# Mutating a nanobody against an AbrB/MazE/SpoVT family protein

The target was an AbrB/MazE/SpoVT family DNA-binding domain-containing protein from the TACK group.

Target sequence: MSRVVEKRLKLRRKDEVKEGTARINPKTAEFLGITDKLEVVLAGKKRYDFNVFMSEAVPTNEVWLNSEEMRRYGIADNTTATVRRPLQRAA

Starting nanobody: QVQLVESGGGLVQPGGSLRLSCVASGFTFYPGSLSYMGWFRQAPGKEREGLSRIGLTRYGVTSYSDSVKGRFTISRDNAKNTVYLQMNSLKPEDTAVYYCARIVIPGSYSPEEHYWGQGTQVTVSS

Folding the sequences together gives this model.
């Protein structure tokens, strides 16, 4: 099977989340096949990669990102986006 | 170092069942770890095919390829550092060497990007 598992998740602005990182529920991370990074895909060709930290406090339908980083990217709180593991990377 | 040892292969008639086991050493199924164990197979002259994976957190979320979904079930026993593949409704097309793997990059099928066992032969024949 060559298809990448994706899920539509709600992006939340959280001041306590460090820039460049994302917090995600462990169950959601396993569903997506994530190991260390996730990719957020927005309308057009906008794609953002984040280093993943798991947290049981994150609802399974959400990804928590840094508030200022989301503001800088023009992403409103509660925006729904496609989330997936990053595609194959060269060493 | 990571070592994986598969067992449970053999000869079975079409429609039959087998249960494969994979005993892992050199790492723990630690609940805070975001990593995976999986089953792959390779028939002569064909590319290696990913069949199933299971997460190693306490949730143990499973995933299956379309070719085996509904017939094969992956499971694990953390106390034994073991994963299993229950194979039901076997078909001649399932004949292959079956490999257990620790999956480093879930979407990759490259051998260099996983830790592999030596494989166990499954033959489905009348």
């Amino acid at each position: 099977m060559s298809r990448v598992v994706e899920k539509r998740l709600k992006l939340r602005r959280k001041d306590e989340v460090k820039e460049g990182t994302a917090r995600i529920n462990p169950k959601t991370a396993e569903f997506l096949g994530i190991t260390d990074k996730l990719e957020v895909v927005l309308a057009g060709k906008k794609r953002y990669d984040f280093n993943v930290f798991m947290s049981e406090a994150v609802p399974t339908n959400e990804v928590w990102l840094n508030s200022e980083e989301m503001r800088r990217y023009g992403i409103a709180d509660n925006t729904t986006a496609t989330v997936r593991r990053p595609l194959q990377r060269a060493a | 170092q990571v070592q994986l040892v598969e067992s449970g292969g053999g000869l079975v008639q079409p429609g039959g069942s087998l249960r494969l086991s994979c005993v892992a050493s050199g790492f723990t199924f630690y609940p805070g770890s975001l990593s995976y164990m999986g089953w792959f197979r390779q028939a002569p002259g064909k590319e290696r095919e990913g069949l199933s994976r299971i997460g190693l957190t306490r949730y143990g979320v499973t995933s299956y390829s379309d070719s085996v979904k509904g017939r094969f079930t992956i499971s694990r026993d953390n106390a034994k550092n073991t994963v299993y593949l229950q194979m039901n409704s076997l078909k001649p097309e399932d004949t292959a060497v079956y490999y257990c793997a620790r999956i480093v990059i879930p979407g990759s099928y490259s051998p260099e990007e996983h830790y592999w066992g030596q494989g166990t032969q499954v033959t489905v024949s009348s």

Every structure and outcome described here is a computed prediction that has not been verified by measurement.

## Candidate 1: S35A and P111D

Grafting S35A and P111D onto the starting nanobody greatly improved its predicted grip, and this became the baseline. Position 35 in CDR1 had no lasting target contact before or after. In CDR3, Asp111 just reached target Arg85, where Pro111 had made no stable contact.

The pose also shifted: binder Leu34 traded target Ala29 and Met54 for Gly33, binder Tyr36 moved a hydrogen bond from the backbone of target Ala29 to that of Glu30, and framework Ser63 settled against target Phe31. A negative charge near arginine, or a loop freed from proline, may have helped, but neither mutation was tested alone.

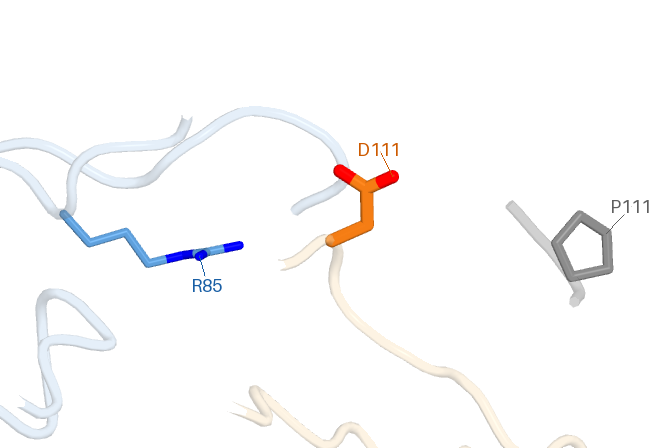
P111D near target Arg85, with the old binder laid onto the new pose, the old side chain gray, the new one orange and the target blue. Only one of the repeated predictions is pictured each time, with dashes for its possible hydrogen bonds; the text follows the consensus of the predictions, so the two can differ.

## Candidate 2: Y36S and R53Y

With Y36S and R53Y, modelled association was strongly disfavored relative to the baseline, which stayed. In CDR1, Tyr36 had rested against target Glu30 and hydrogen-bonded to its backbone; serine did neither. In CDR2, Arg53 had bonded to the backbone of target Phe31, whereas tyrosine only grazed target Arg3. Both original side chains probably had the reach and geometry to satisfy those backbone groups.

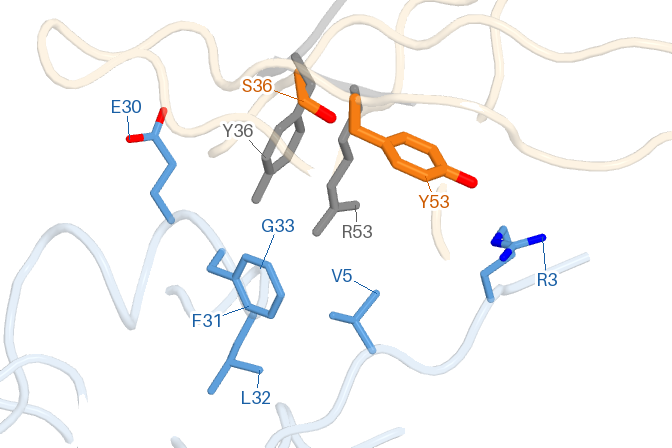
R53Y and Y36S near target Arg3, Glu30 and Phe31.

## Candidate 3: I105Y and G107Q

Introducing I105Y and G107Q into CDR3 brought a steep decline in predicted binding, so both were dropped. Like isoleucine, Tyr105 lay against target Gly33 and Arg85. Gln107 formed a backbone hydrogen bond to target Arg85, which glycine had only brushed. These contacts did not explain the decline, though the added bulk may have strained the loop.

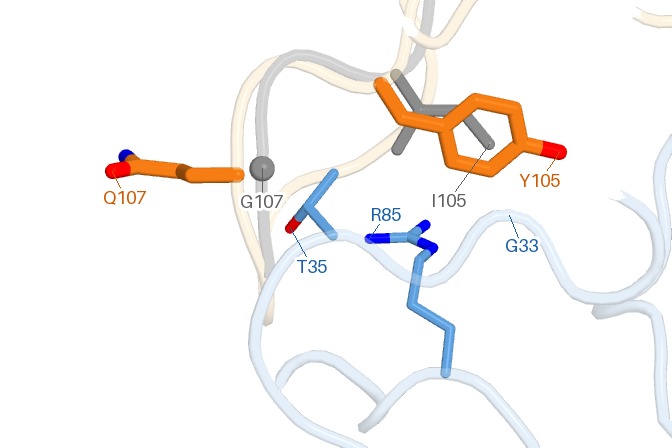
I105Y and G107Q beside target Gly33, Thr35 and Arg85.

## Candidate 4: S33Y and I105L

Adding S33Y and I105L loosened the computed grip, and the baseline stood. Position 33 in CDR1 made no sustained target contact as either residue. Binder Leu105 kept target Gly33 but lost Arg85, hinting that isoleucine's branching fitted better, although the new tyrosine could also have mattered.

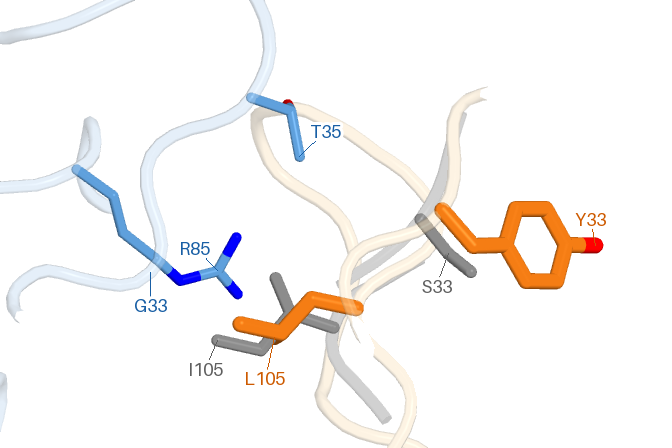
I105L and S33Y with target Gly33, Thr35 and Arg85.

## Candidate 5: Y36G and R58Q

For the binder carrying Y36G and R58Q, predicted association was far less favorable, and the pair was discarded. No reliable pose emerged. Glycine removed the ring and hydroxyl that had engaged target Glu30, and neutral glutamine could not reproduce the salt bridge from CDR2's Arg58 to target Glu56. Either loss could have contributed.

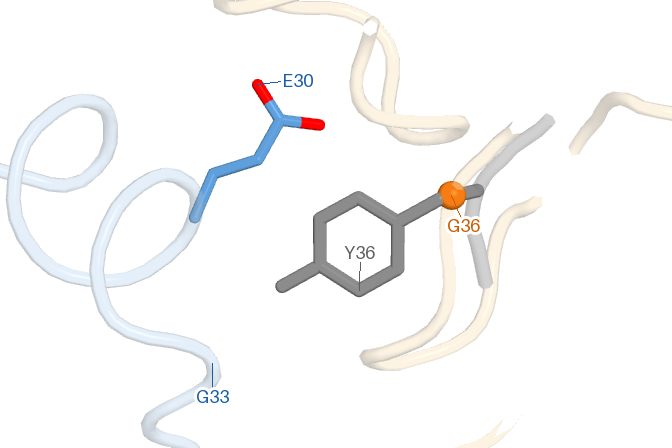
Y36G near target Glu30 and Gly33.

## Candidate 6: V61S and S110G

V61S and S110G produced a large drop in predicted binding and were not kept. In CDR2, Val61 had nestled against Lys27, Glu30 and Phe31 on a target helix. Serine added hydrogen bonds there but lost the contact with Lys27, suggesting that this patch preferred a nonpolar partner. In CDR3, Gly110 retained serine's backbone bond to target Arg85, but may have made the loop floppier.

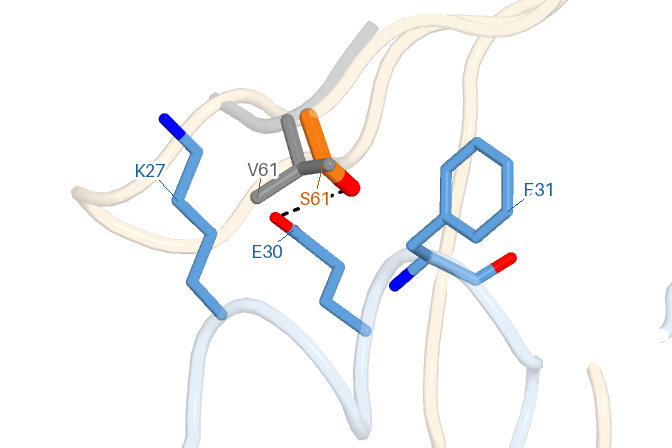
V61S against target Lys27, Glu30 and Phe31.

## Candidate 7: V61D and S108D

Grafting on V61D and S108D sharply weakened the modelled grip, so the baseline remained. The binder could not be placed with confidence. In the earlier pose, binder Val61 had touched target Glu30, while CDR3's Ser108 had hydrogen-bonded to target Thr35, Asp36 and the Lys37 backbone. Each new aspartate would therefore have faced an acidic residue, making repulsion a plausible cause.

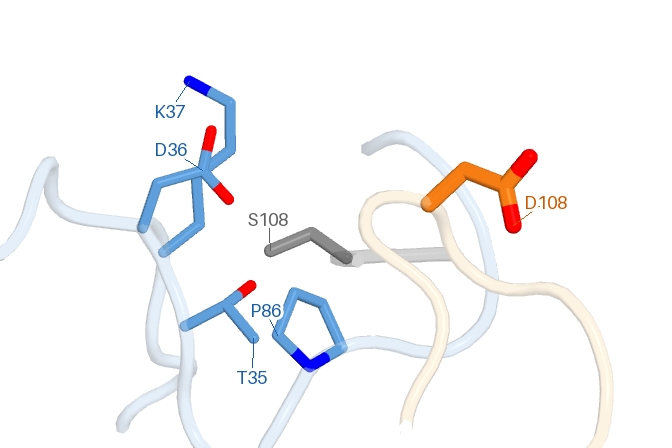
S108D laid onto the earlier pose, near target Thr35, Asp36 and Lys37.

## Candidate 8: Y36F and G60P

With Y36F and G60P, computed association was heavily disfavored, and neither was retained. The pose was uncertain, but phenylalanine lacked the hydroxyl that had bonded to the backbone of target Glu30. Proline may also have distorted CDR2 where Gly60 had lightly touched that same residue.

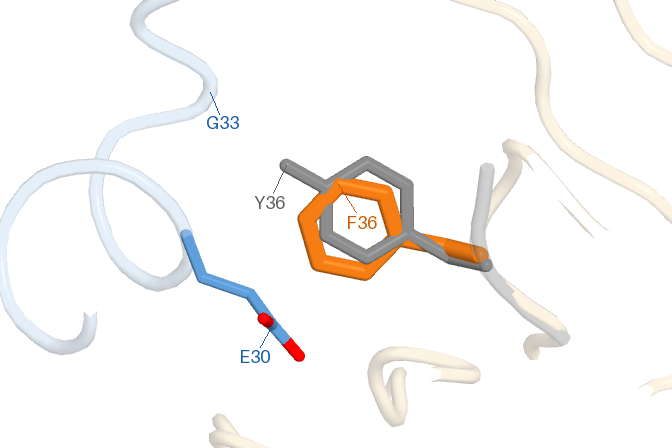
Y36F laid onto the earlier pose, beside target Glu30 and Gly33.

## Candidate 9: R53F and V61M

Introducing R53F and V61M cut predicted binding severely, leaving the baseline in place. There was no dependable pose to inspect. Phenylalanine could not supply arginine's hydrogen bond to the backbone of target Phe31, and methionine, though nonpolar, may have been too long for valine's seat on the target helix.

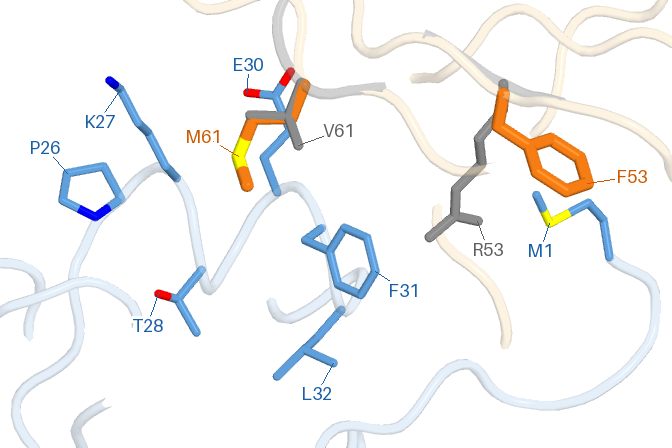
V61M and R53F laid onto the earlier pose, near target Lys27, Glu30 and Phe31.

## Candidate 10: G107S and Y109E

Putting G107S and Y109E into CDR3 loosened the expected grip, and both were set aside. Binder Tyr109 had spread across target Lys37 and Pro86 through Arg89, with a backbone bond to Pro86. Glutamate kept only Lys37, now with a salt bridge, while binder Ser107 gained a backbone bond to target Arg85. The new polar contacts apparently did not make up for the ring's broad coverage.

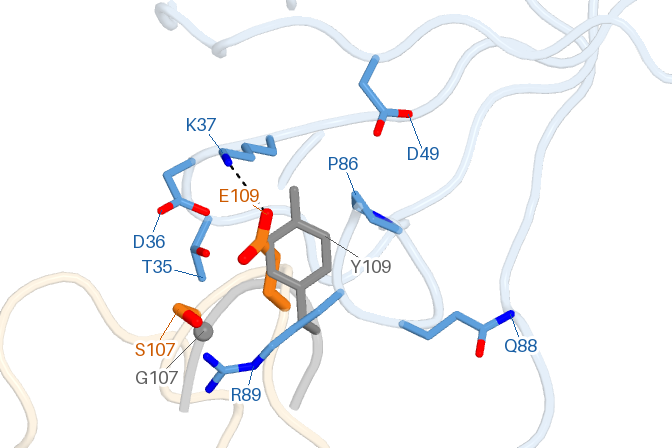
Y109E and G107S with target Thr35, Lys37, Pro86, Gln88 and Arg89.

## Candidate 11: Y30I and E113Q

For the binder carrying Y30I and E113Q, predicted association was favored over the baseline, and both mutations were carried forward. Neither position 30 in CDR1 nor 113 in CDR3 held a target contact, before or after. Elsewhere, binder Tyr59 gained packing against target Glu56. The contacts offered no direct explanation; loop shape or the removal of a negative charge may have played a part.

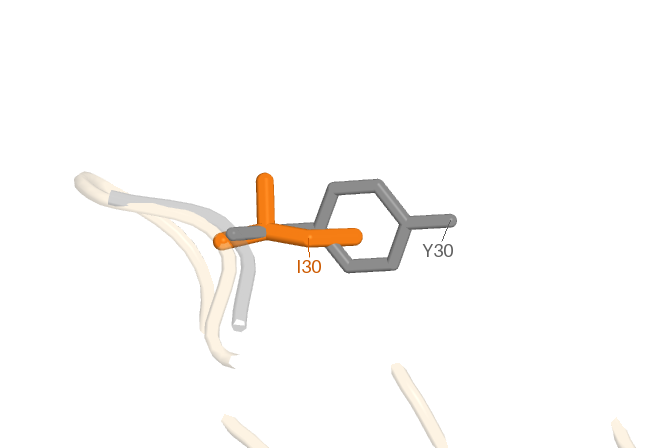
Y30I, with no target residue close enough to be drawn.

## Candidate 12: T57K and Y59T

T57K and Y59T in CDR2 left predicted binding far below the new baseline and were dropped. No trustworthy pose was found. Binder Thr57 had touched and hydrogen-bonded to target Glu30, while binder Tyr59 had covered target Pro26, Lys27 and Glu56, bonding to the last. Threonine was probably too short to span that surface, and any attraction between the new lysine and Glu30 did not rescue the pair.

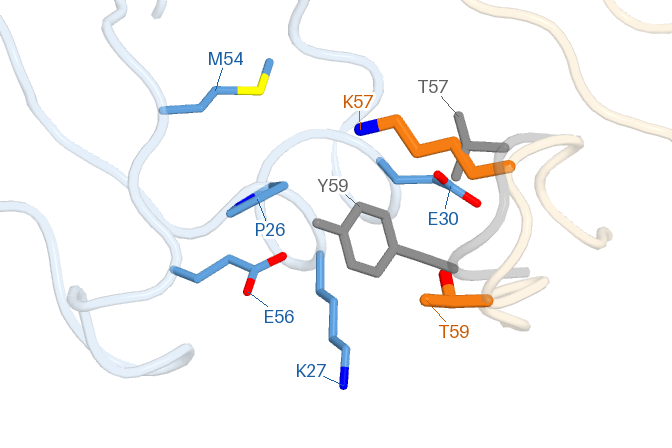
Y59T and T57K laid onto the earlier pose, near target Pro26, Lys27, Glu30 and Glu56.

## Candidate 13: R58K and D111P

Grafting R58K and D111P onto the baseline greatly loosened its predicted grip, so neither stayed. Lysine kept arginine's charge, yet the salt bridge to target Glu56 faded to a glancing contact. Restoring binder Pro111 removed the faint contact with target Arg85.

The pose shifted too: binder Leu34 returned to target Ala29 and Met54, binder Tyr36 bonded to the Ala29 backbone again, and binder Ser63 left target Phe31. Because binder Ala35 was still present, this reversal of Candidate 1's changes suggested that position 111 influenced the pose, though R58K could have shared in the decline.

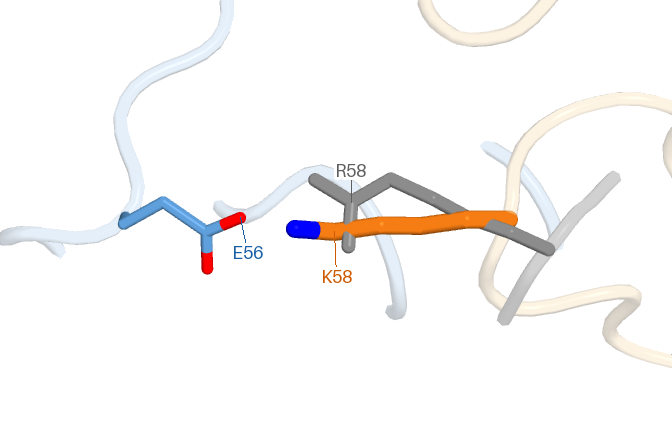
R58K beside target Glu56.

## Candidate 14: Y36G and G60E

With Y36G and G60E, modelled association was much less favorable, and the baseline held. The binder's placement was unresolved. Binder Gly60 had made a backbone hydrogen bond to target Glu30, so glutamate there might have brought both crowding and repulsion, on top of losing the tyrosine's hold on Glu30.

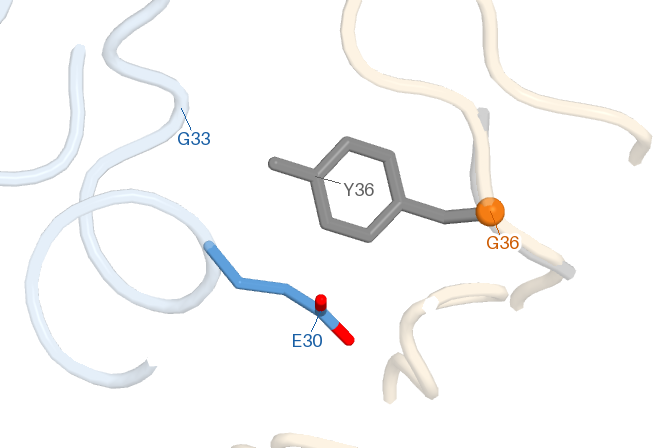
Y36G laid onto the earlier pose, near target Glu30 and Gly33.

## Candidate 15: Y59G and G60E

Introducing Y59G and G60E gave a large fall in computed binding, and both were discarded. Without a credible pose, the cause could only be inferred: CDR2 lost the ring that had covered target Pro26, Lys27 and Glu56, and gained an acid where its backbone had met target Glu30.

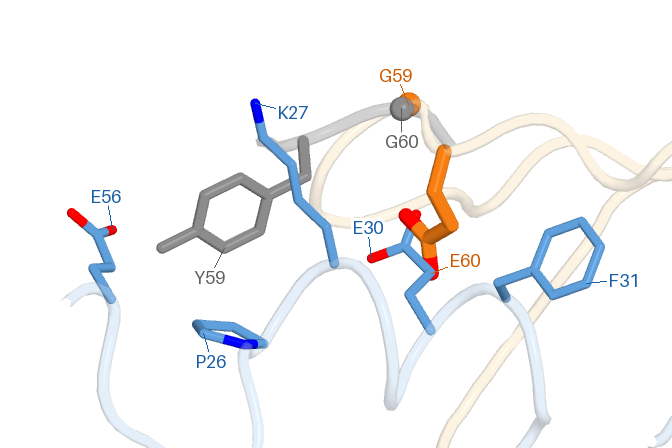
Y59G and G60E laid onto the earlier pose, with target Pro26, Lys27, Glu30 and Glu56.

## Candidate 16: I105L and S108G

Adding I105L and S108G weakened the predicted grip, and the baseline was retained. This time binder Leu105 kept both target Gly33 and Arg85, so losing Arg85 could not explain both leucine results. Binder Gly108 made only a backbone bond to target Asp36, in place of serine's network with Thr35, Asp36 and Lys37. The missing hydroxyl was a plausible cost.

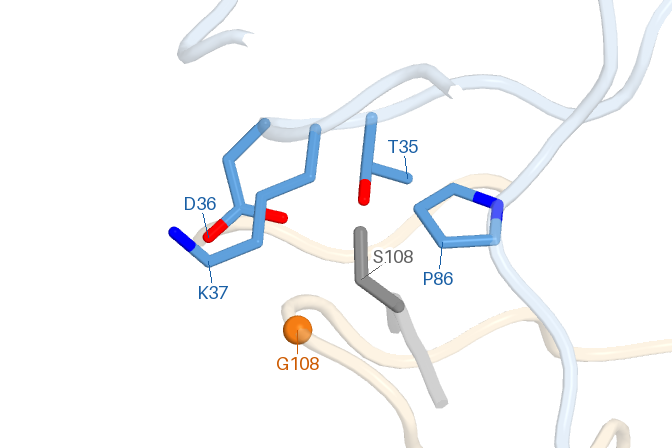
S108G beside target Thr35, Asp36 and Lys37.

## What the predictions favored

The best design was Candidate 11, which combined Y30I, S35A, P111D and E113Q. It was predicted to bind far better than the starting nanobody, with a confidently modelled interface.

Final sequence: QVQLVESGGGLVQPGGSLRLSCVASGFTFIPGSLAYMGWFRQAPGKEREGLSRIGLTRYGVTSYSDSVKGRFTISRDNAKNTVYLQMNSLKPEDTAVYYCARIVIPGSYSDEQHYWGQGTQVTVSS

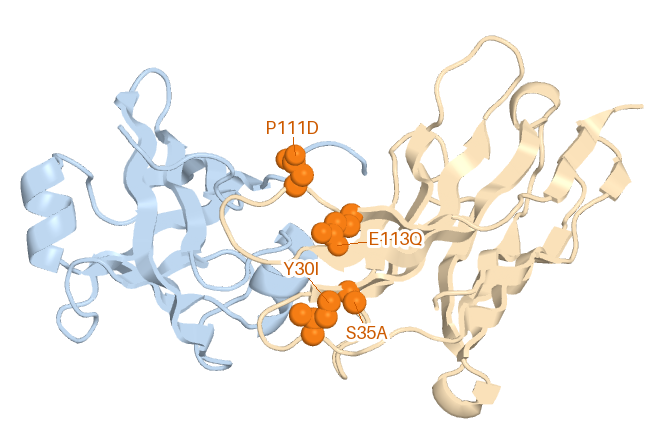
The whole final complex, with the target pale blue, the binder pale orange and side chains that differ from the start as orange spheres.

Mutations always came in pairs, so preferences at single positions remained inferences. Around the target helix bearing Glu30 and Phe31, the predictions favored hydrogen-bonding side chains at binder Tyr36, Arg53 and Thr57, a tiny Gly60 and a compact, nonpolar Val61, with Leu34 and Ser63 adding packing. Target Glu56 was best served by the charge of binder Arg58 and the ring and hydroxyl of binder Tyr59.

Along the target loops around Thr35 and Arg85, the predictions favored a CDR3 with branched Ile105, small Gly107, hydroxyl-bearing Ser108, aromatic Tyr109 and backbone-bonded Ser110, with aspartate rather than proline at 111.

They disfavored shrinking the interface tyrosines, crowding the glycines, and placing acids opposite target Glu30 or Asp36. The predicted gains came from keeping the central contact residues and mutating positions at or beyond the edge of the interface.